Mutational analysis of a minibinder against a hemerythrin-like protein

The starting design was a 78-residue helical minibinder, set against a helical face of a hemerythrin-like domain-containing protein from Alcaligenaceae. All structures and changes in binding were predicted by computer, and none was measured experimentally.

Target sequence: MEHQQSVQPDSAHWKQAPVAELVDFIVNRFHSGHREQLPELIRDARRVEYVHAGQPRCPVGLTEALEDFYQELESHMTKEERVLFPLLVVGRERDARMPISVMRFEHAYHADSLKAIQDLTGGVEPPAHACATWRRLYTNLQRFSQELGRHIQLENEVLFFNASQEAEGAHDA

Starting binder sequence: MSFEEAREILRAELRPLIERIARRFGDEDNPETVAILEFLVDEVIGAIERVDDARSERRARRRLERLERFVERWERRR

The binder sat mainly on its second and third helices. Its Phe25, Thr33, Leu37, Phe70 and Trp74 gathered around the target's Met98, while its Ile36 lay against target Lys79, Val83, Pro99 and Val102. Binder arginines along the third helix paired with the target's acidic Glu64, Glu67, Asp68 and Glu72. Each round mutated the best design so far, called the reference, and was compared with it.

Round 1. Mutating arginine 66 to tyrosine and phenylalanine 70 to histidine was predicted to diminish binding sharply. Arg66 had formed a salt bridge with target Glu72 and rested on Phe105 and Tyr109, and Phe70 had covered target Met98, Ser101, Val102 and Phe105. The variant could not be placed reliably on the target, so its contacts were unknown. Losing a charge pair and making a nonpolar contact more polar could each have contributed. The starting design remained the reference.

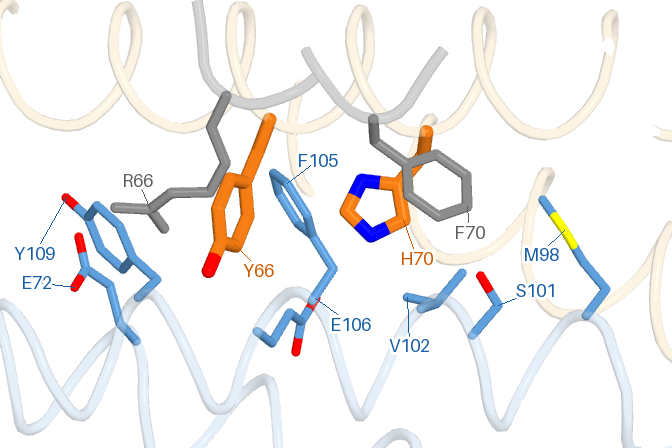
Arginine 66 to tyrosine and phenylalanine 70 to histidine, with old side chains gray, new ones orange and target residues, including Glu72, Met98, Phe105 and Tyr109, blue. Dashes in these pictures mark polar contacts in a single prediction; the description keeps to bonds found in a majority of the models.

Round 2. Changing phenylalanine 39 to methionine, in the second helix, was predicted to boost binding. The ring had lain against target Lys79 and Val83, whereas the methionine lay against Thr78 and Lys79. A flexible nonpolar chain may have settled more easily along the hydrocarbon part of the lysine. Although binder Arg66 lost contact with target Phe105, this variant became the reference.

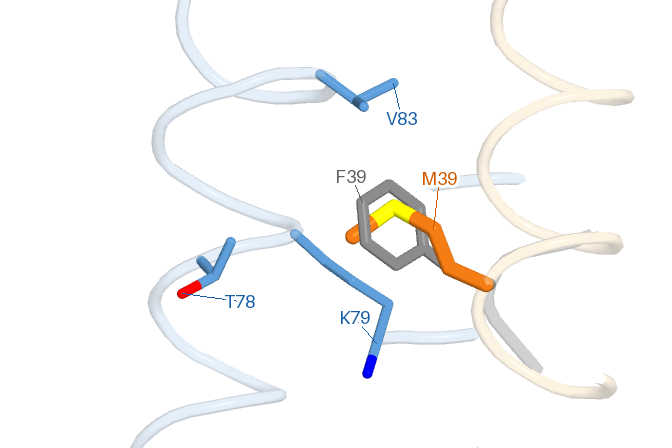
Phenylalanine 39 to methionine, with target Thr78, Lys79 and Val83.

Round 3. Predicted affinity fell when methionine 39 was changed to leucine. The leucine kept the contact with target Lys79 but lost Thr78, perhaps because its shorter, branched chain had less reach. New hydrogen bonds from binder Glu43 to target Ser75 and from binder Arg77 to target Ser101 did not compensate, and Met39 was kept.

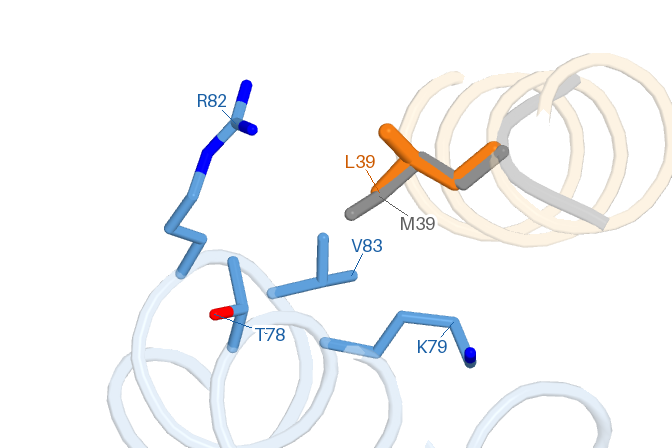
Methionine 39 to leucine, with target Thr78, Lys79, Arg82 and Val83.

Round 4. The mutation of arginine 59 to alanine, in the third helix, was predicted to be very harmful. The arginine had formed a salt bridge with target Asp68, which the alanine only grazed. Binder Arg63 also lost its bridge to target Glu72, and although binder Arg58 gained one to Glu64, the acidic patch appeared to need a positive charge at position 59. Arg59 was retained.

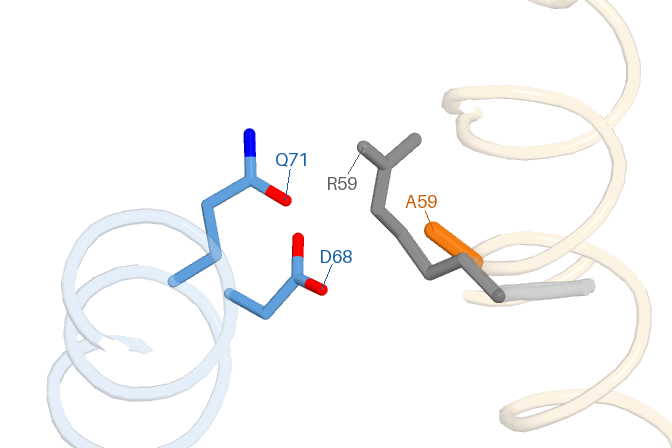
Arginine 59 to alanine, with target Asp68 and Gln71.

Round 5. Isoleucine 36 to glutamate, combined with arginine 63 to lysine, produced a steep fall in predicted affinity. In the reference, Ile36 had touched four target residues at the heart of the interface, and Arg63 had paired with target Glu72. The binder now adopted a different pose, in which neither new residue held a consistent contact. Burying a carboxylate among valines and a proline is costly, making Glu36 the likelier cause, although it was not tested alone. Both mutations were discarded.

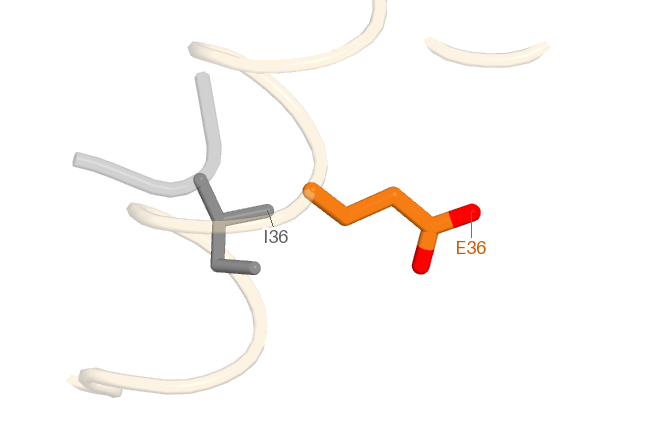
Isoleucine 36 to glutamate, with the old binder laid onto the new pose and no target residue near enough to draw.

Round 6. Together, methionine 39 to tryptophan and arginine 55 to tyrosine were predicted to diminish binding. The tryptophan kept target Thr78 and Lys79 and added Val83. The tyrosine still lay against target Glu64 and hydrogen-bonded to Asp68, but gave up the arginine's salt bridge to Glu64. The lost charge or the bulkier ring at 39 may have outweighed the added contacts, and the reference was unchanged.

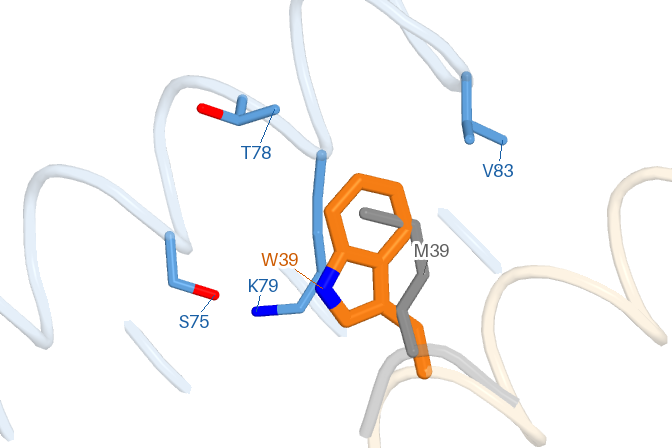
Methionine 39 to tryptophan, with target Ser75, Thr78, Lys79 and Val83.

Round 7. Replacing glutamate 32 with leucine, near the start of the second helix, was predicted to be strongly harmful. The glutamate had rested on target Val83 and Leu87 while forming a salt bridge with Arg92 in a target loop. The leucine touched only Leu87. It may have fitted poorly in this space while offering no charge pair in return, and it was not carried forward.

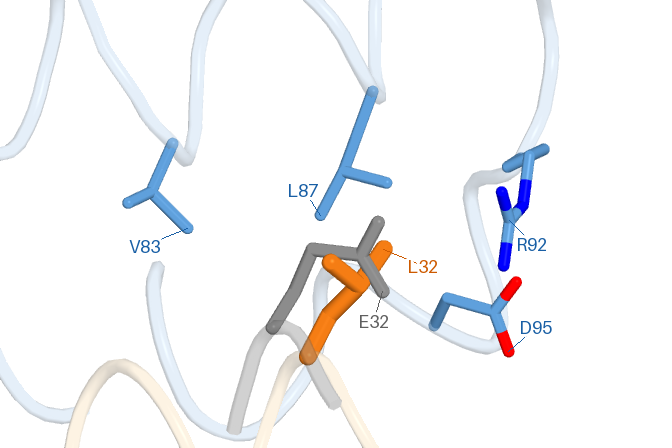
Glutamate 32 to leucine, with target Val83, Leu87, Arg92 and Asp95.

Round 8. With methionine 39 changed to glutamate, predicted affinity fell markedly. The glutamate stayed against target Lys79 and gained a salt bridge with Arg82, but lost Thr78. Despite the basic target residues nearby, the position seemed to prefer a nonpolar chain, possibly because one ion pair could not repay the cost of drawing a charge out of water. Met39 stayed.

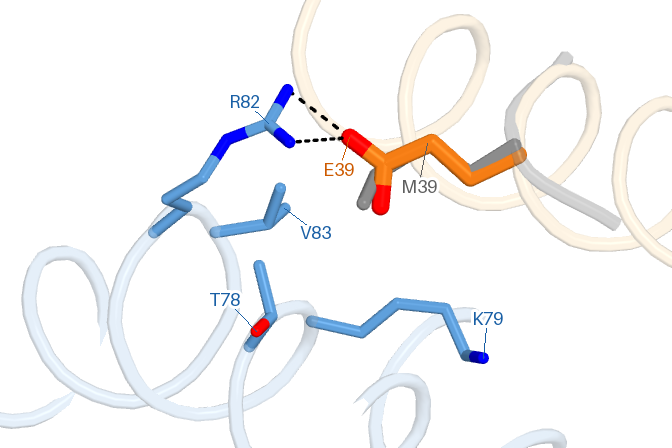
Methionine 39 to glutamate, with target Thr78, Lys79, Arg82 and Val83.

Round 9. The pairing of glutamate 32 to glutamine with phenylalanine 70 to histidine was predicted to diminish binding greatly. Like the leucine before it, the glutamine kept target Leu87 but lost Val83 and the bridge to Arg92. The histidine kept target Val102 and Phe105 but lost Met98, as did binder Phe25. Packing had thinned at two sites, so the loss could not be assigned to either mutation. Neither was adopted.

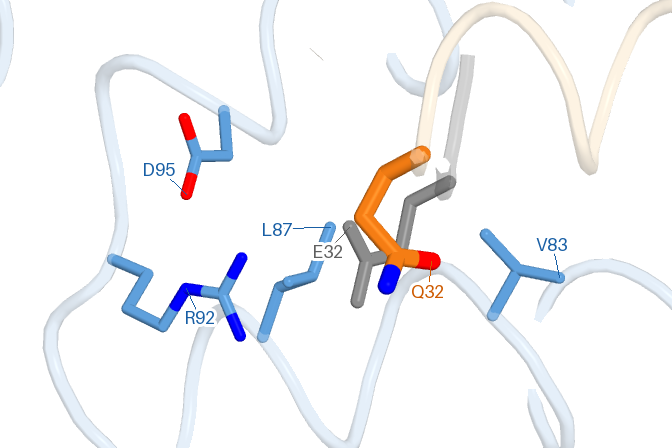
Glutamate 32 to glutamine, with target Val83, Leu87, Arg92 and Asp95.

Round 10. Arginine 59 to lysine was predicted to be harmless, though without benefit. The lysine preserved the salt bridge with target Asp68, lay against that residue and added a hydrogen bond to Gln71. Set beside the alanine result, this suggested that a long, positively charged chain mattered more than the particular group carrying the charge. The reference kept Arg59.

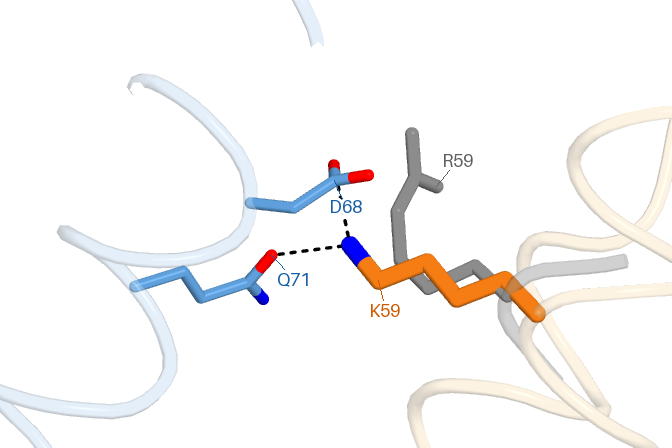
Arginine 59 to lysine, with target Asp68 and Gln71.

Round 11. Predicted affinity rose on changing alanine 47 to asparagine, further along the second helix. The alanine had made no lasting contact, and the asparagine just reached target Gln71, a plausible partner for its amide. Binder Glu43 gained a hydrogen bond to target Ser75, and binder Arg55 a salt bridge to Glu67. The Ser75 bond had also appeared in poorer variants, so the contacts explained the gain only in part. This variant became the reference.

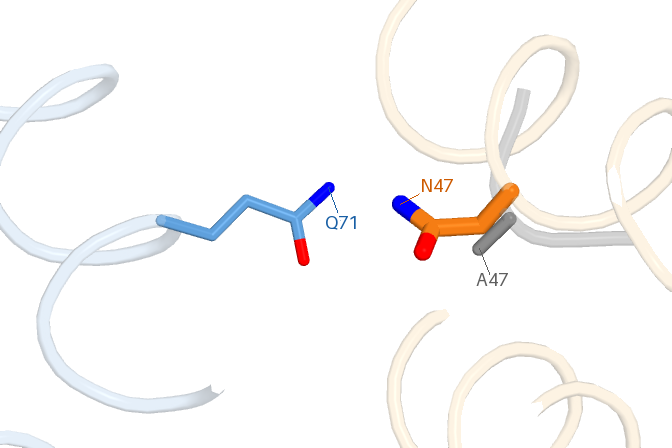
Alanine 47 to asparagine, with target Gln71.

Round 12. Glutamate 32 to glycine and isoleucine 36 to methionine were jointly predicted to be helpful. The methionine kept all of the isoleucine's contacts, with target Lys79, Val83, Pro99 and Val102, and extended to Met103. The glycine gave up the Arg92 salt bridge and only brushed the target. Binder Asn30 lost a hydrogen bond to the backbone of target Asp95, but binder Pro31, Ala35 and Leu40 came to rest on Asp95, Val83 and Lys79, respectively.

Removing the side chain at 32 may have let the helix sit closer, which leucine and glutamine would not have allowed. The salt bridge was evidently dispensable in this setting, but neither mutation could be credited alone. Both entered the reference.

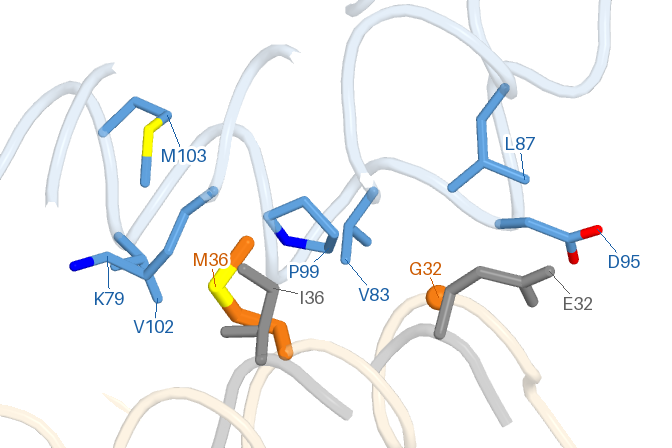
Glutamate 32 to glycine and isoleucine 36 to methionine, with target Lys79, Val83, Leu87, Pro99, Val102 and Met103.

Round 13. Shortening arginine 69 to alanine left predicted affinity essentially unchanged. The arginine, in the third helix, had lain on target Phe105 and hydrogen-bonded to Tyr109, whereas the alanine scarcely reached Phe105. These contacts apparently contributed little, perhaps because binder Phe70 and Arg73 also covered that ring. The mutation was not kept.

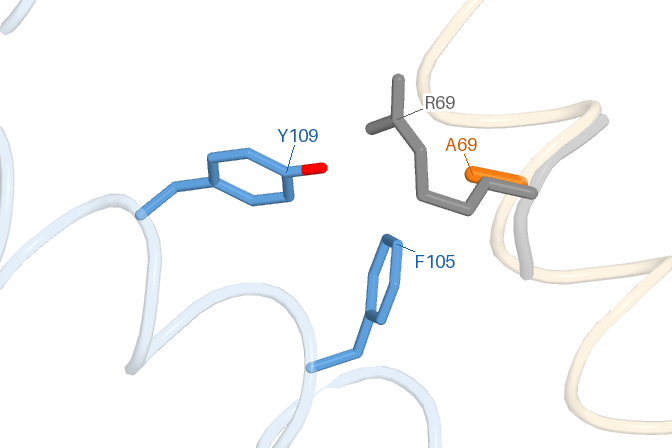
Arginine 69 to alanine, with target Phe105 and Tyr109.

Round 14. Glutamate 49 to alanine, made with arginine 66 to histidine, was predicted to be harmless. Position 49 had no regular contact with the target before or after. The histidine stayed against target Tyr109 but lost the salt bridge to Glu72, while binder Asn30 gained a hydrogen bond to the backbone of target Arg94. The Glu72 bridge thus seemed expendable here, hinting that its loss alone did not explain round 1. The reference stood.

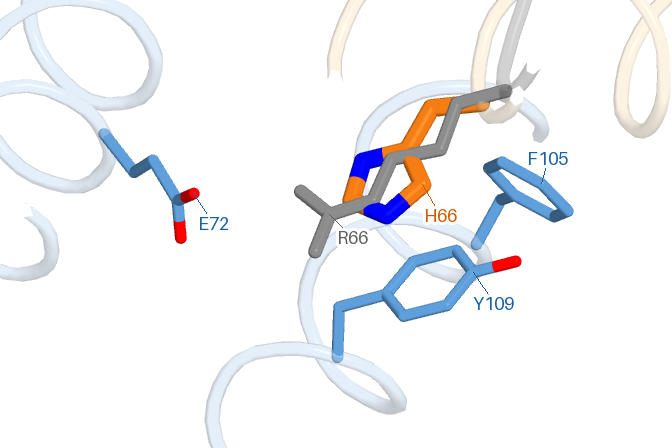
Arginine 66 to histidine, with target Glu72, Phe105 and Tyr109.

Round 15. Predicted affinity held steady when arginine 63 became threonine. In this reference the arginine merely leaned on target Glu72, and the threonine made no persistent contact. The position appeared to carry little of the interface, consistent with Glu36 having been the main problem in round 5. With nothing gained, Arg63 remained.

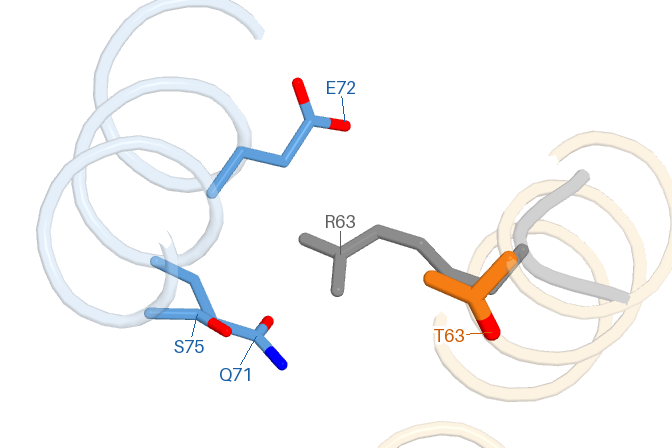
Arginine 63 to threonine, with target Gln71, Glu72 and Ser75.

Round 16. Changing methionine 39 to phenylalanine and glutamate 43 to aspartate was predicted to be neutral. The methionine, by now against target Lys79 and Val83, gave way to a ring against Thr78 and Lys79. The shorter aspartate lost the hydrogen bond to target Ser75 and the salt bridge to Lys79, but also escaped the like charge of Glu106. These effects may have offset one another, or methionine's earlier advantage may have depended on its surroundings. Neither mutation was retained.

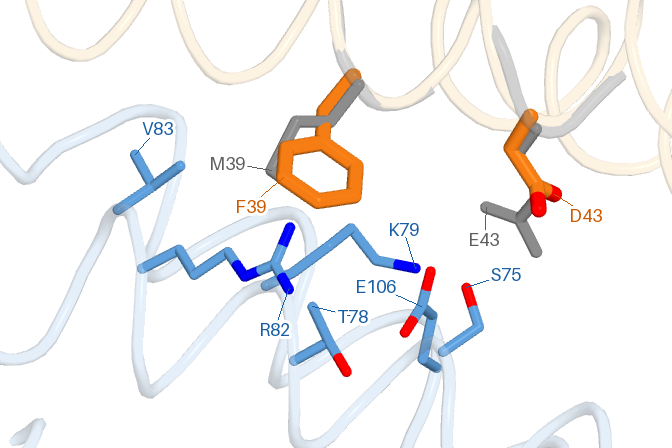
Methionine 39 to phenylalanine and glutamate 43 to aspartate, with target Ser75, Thr78, Lys79, Val83 and Glu106.

Round 17. Proline 31 to tryptophan, at the start of the second helix, made no appreciable difference to predicted affinity. The proline had rested on target Asp95, and the tryptophan lay on Val83 and Leu87 instead. The edge of the interface seemed to have room for a large ring, but the exchange of contacts brought no net gain, and Pro31 was kept.

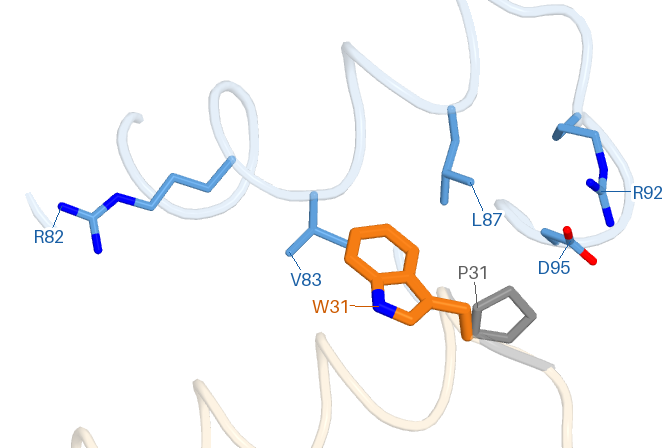
Proline 31 to tryptophan, with target Arg82, Val83, Leu87, Arg92 and Asp95.

The best design was the reference established in round 12. It carried glutamate 32 to glycine, isoleucine 36 to methionine, phenylalanine 39 to methionine and alanine 47 to asparagine, all in the second helix. Its predicted binding was far better than that of the starting design, and its interface was modelled with confidence, including a hydrogen bond from binder Asn47 to target Gln71.

Final binder sequence: MSFEEAREILRAELRPLIERIARRFGDEDNPGTVAMLEMLVDEVIGNIERVDDARSERRARRRLERLERFVERWERRR

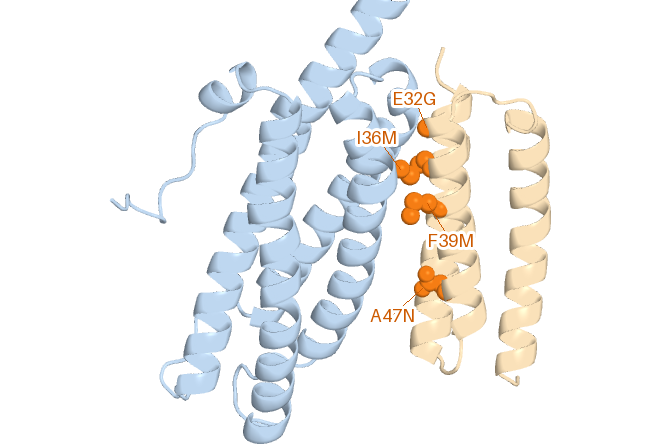
The whole final complex, with the target pale blue, the binder pale orange and side chains that differ from the start as orange spheres.

Overall, the predictions favored a nonpolar center with charged and polar partners alongside it. The target's Lys79, Val83, Pro99, Val102 and Met103 were best met by flexible nonpolar chains at binder positions 36 and 39, with methionine at 36 accompanied by glycine at 32. Target Met98 and Phe105 were covered by a largely nonpolar cluster including binder Phe70. Target Asp68 called for arginine or lysine at binder position 59, and asparagine suited position 47, opposite target Gln71. Binder positions 31, 49, 63, 66 and 69 each tolerated a substitution.

The predictions argued against glutamate or leucine at binder position 39, leucine at 32 and removal of the charge at 59. Glutamate at 36, glutamine at 32, histidine at 70, tryptophan at 39 and tyrosine at 55 or 66 also warranted caution, although each was seen only in unfavorable double mutants.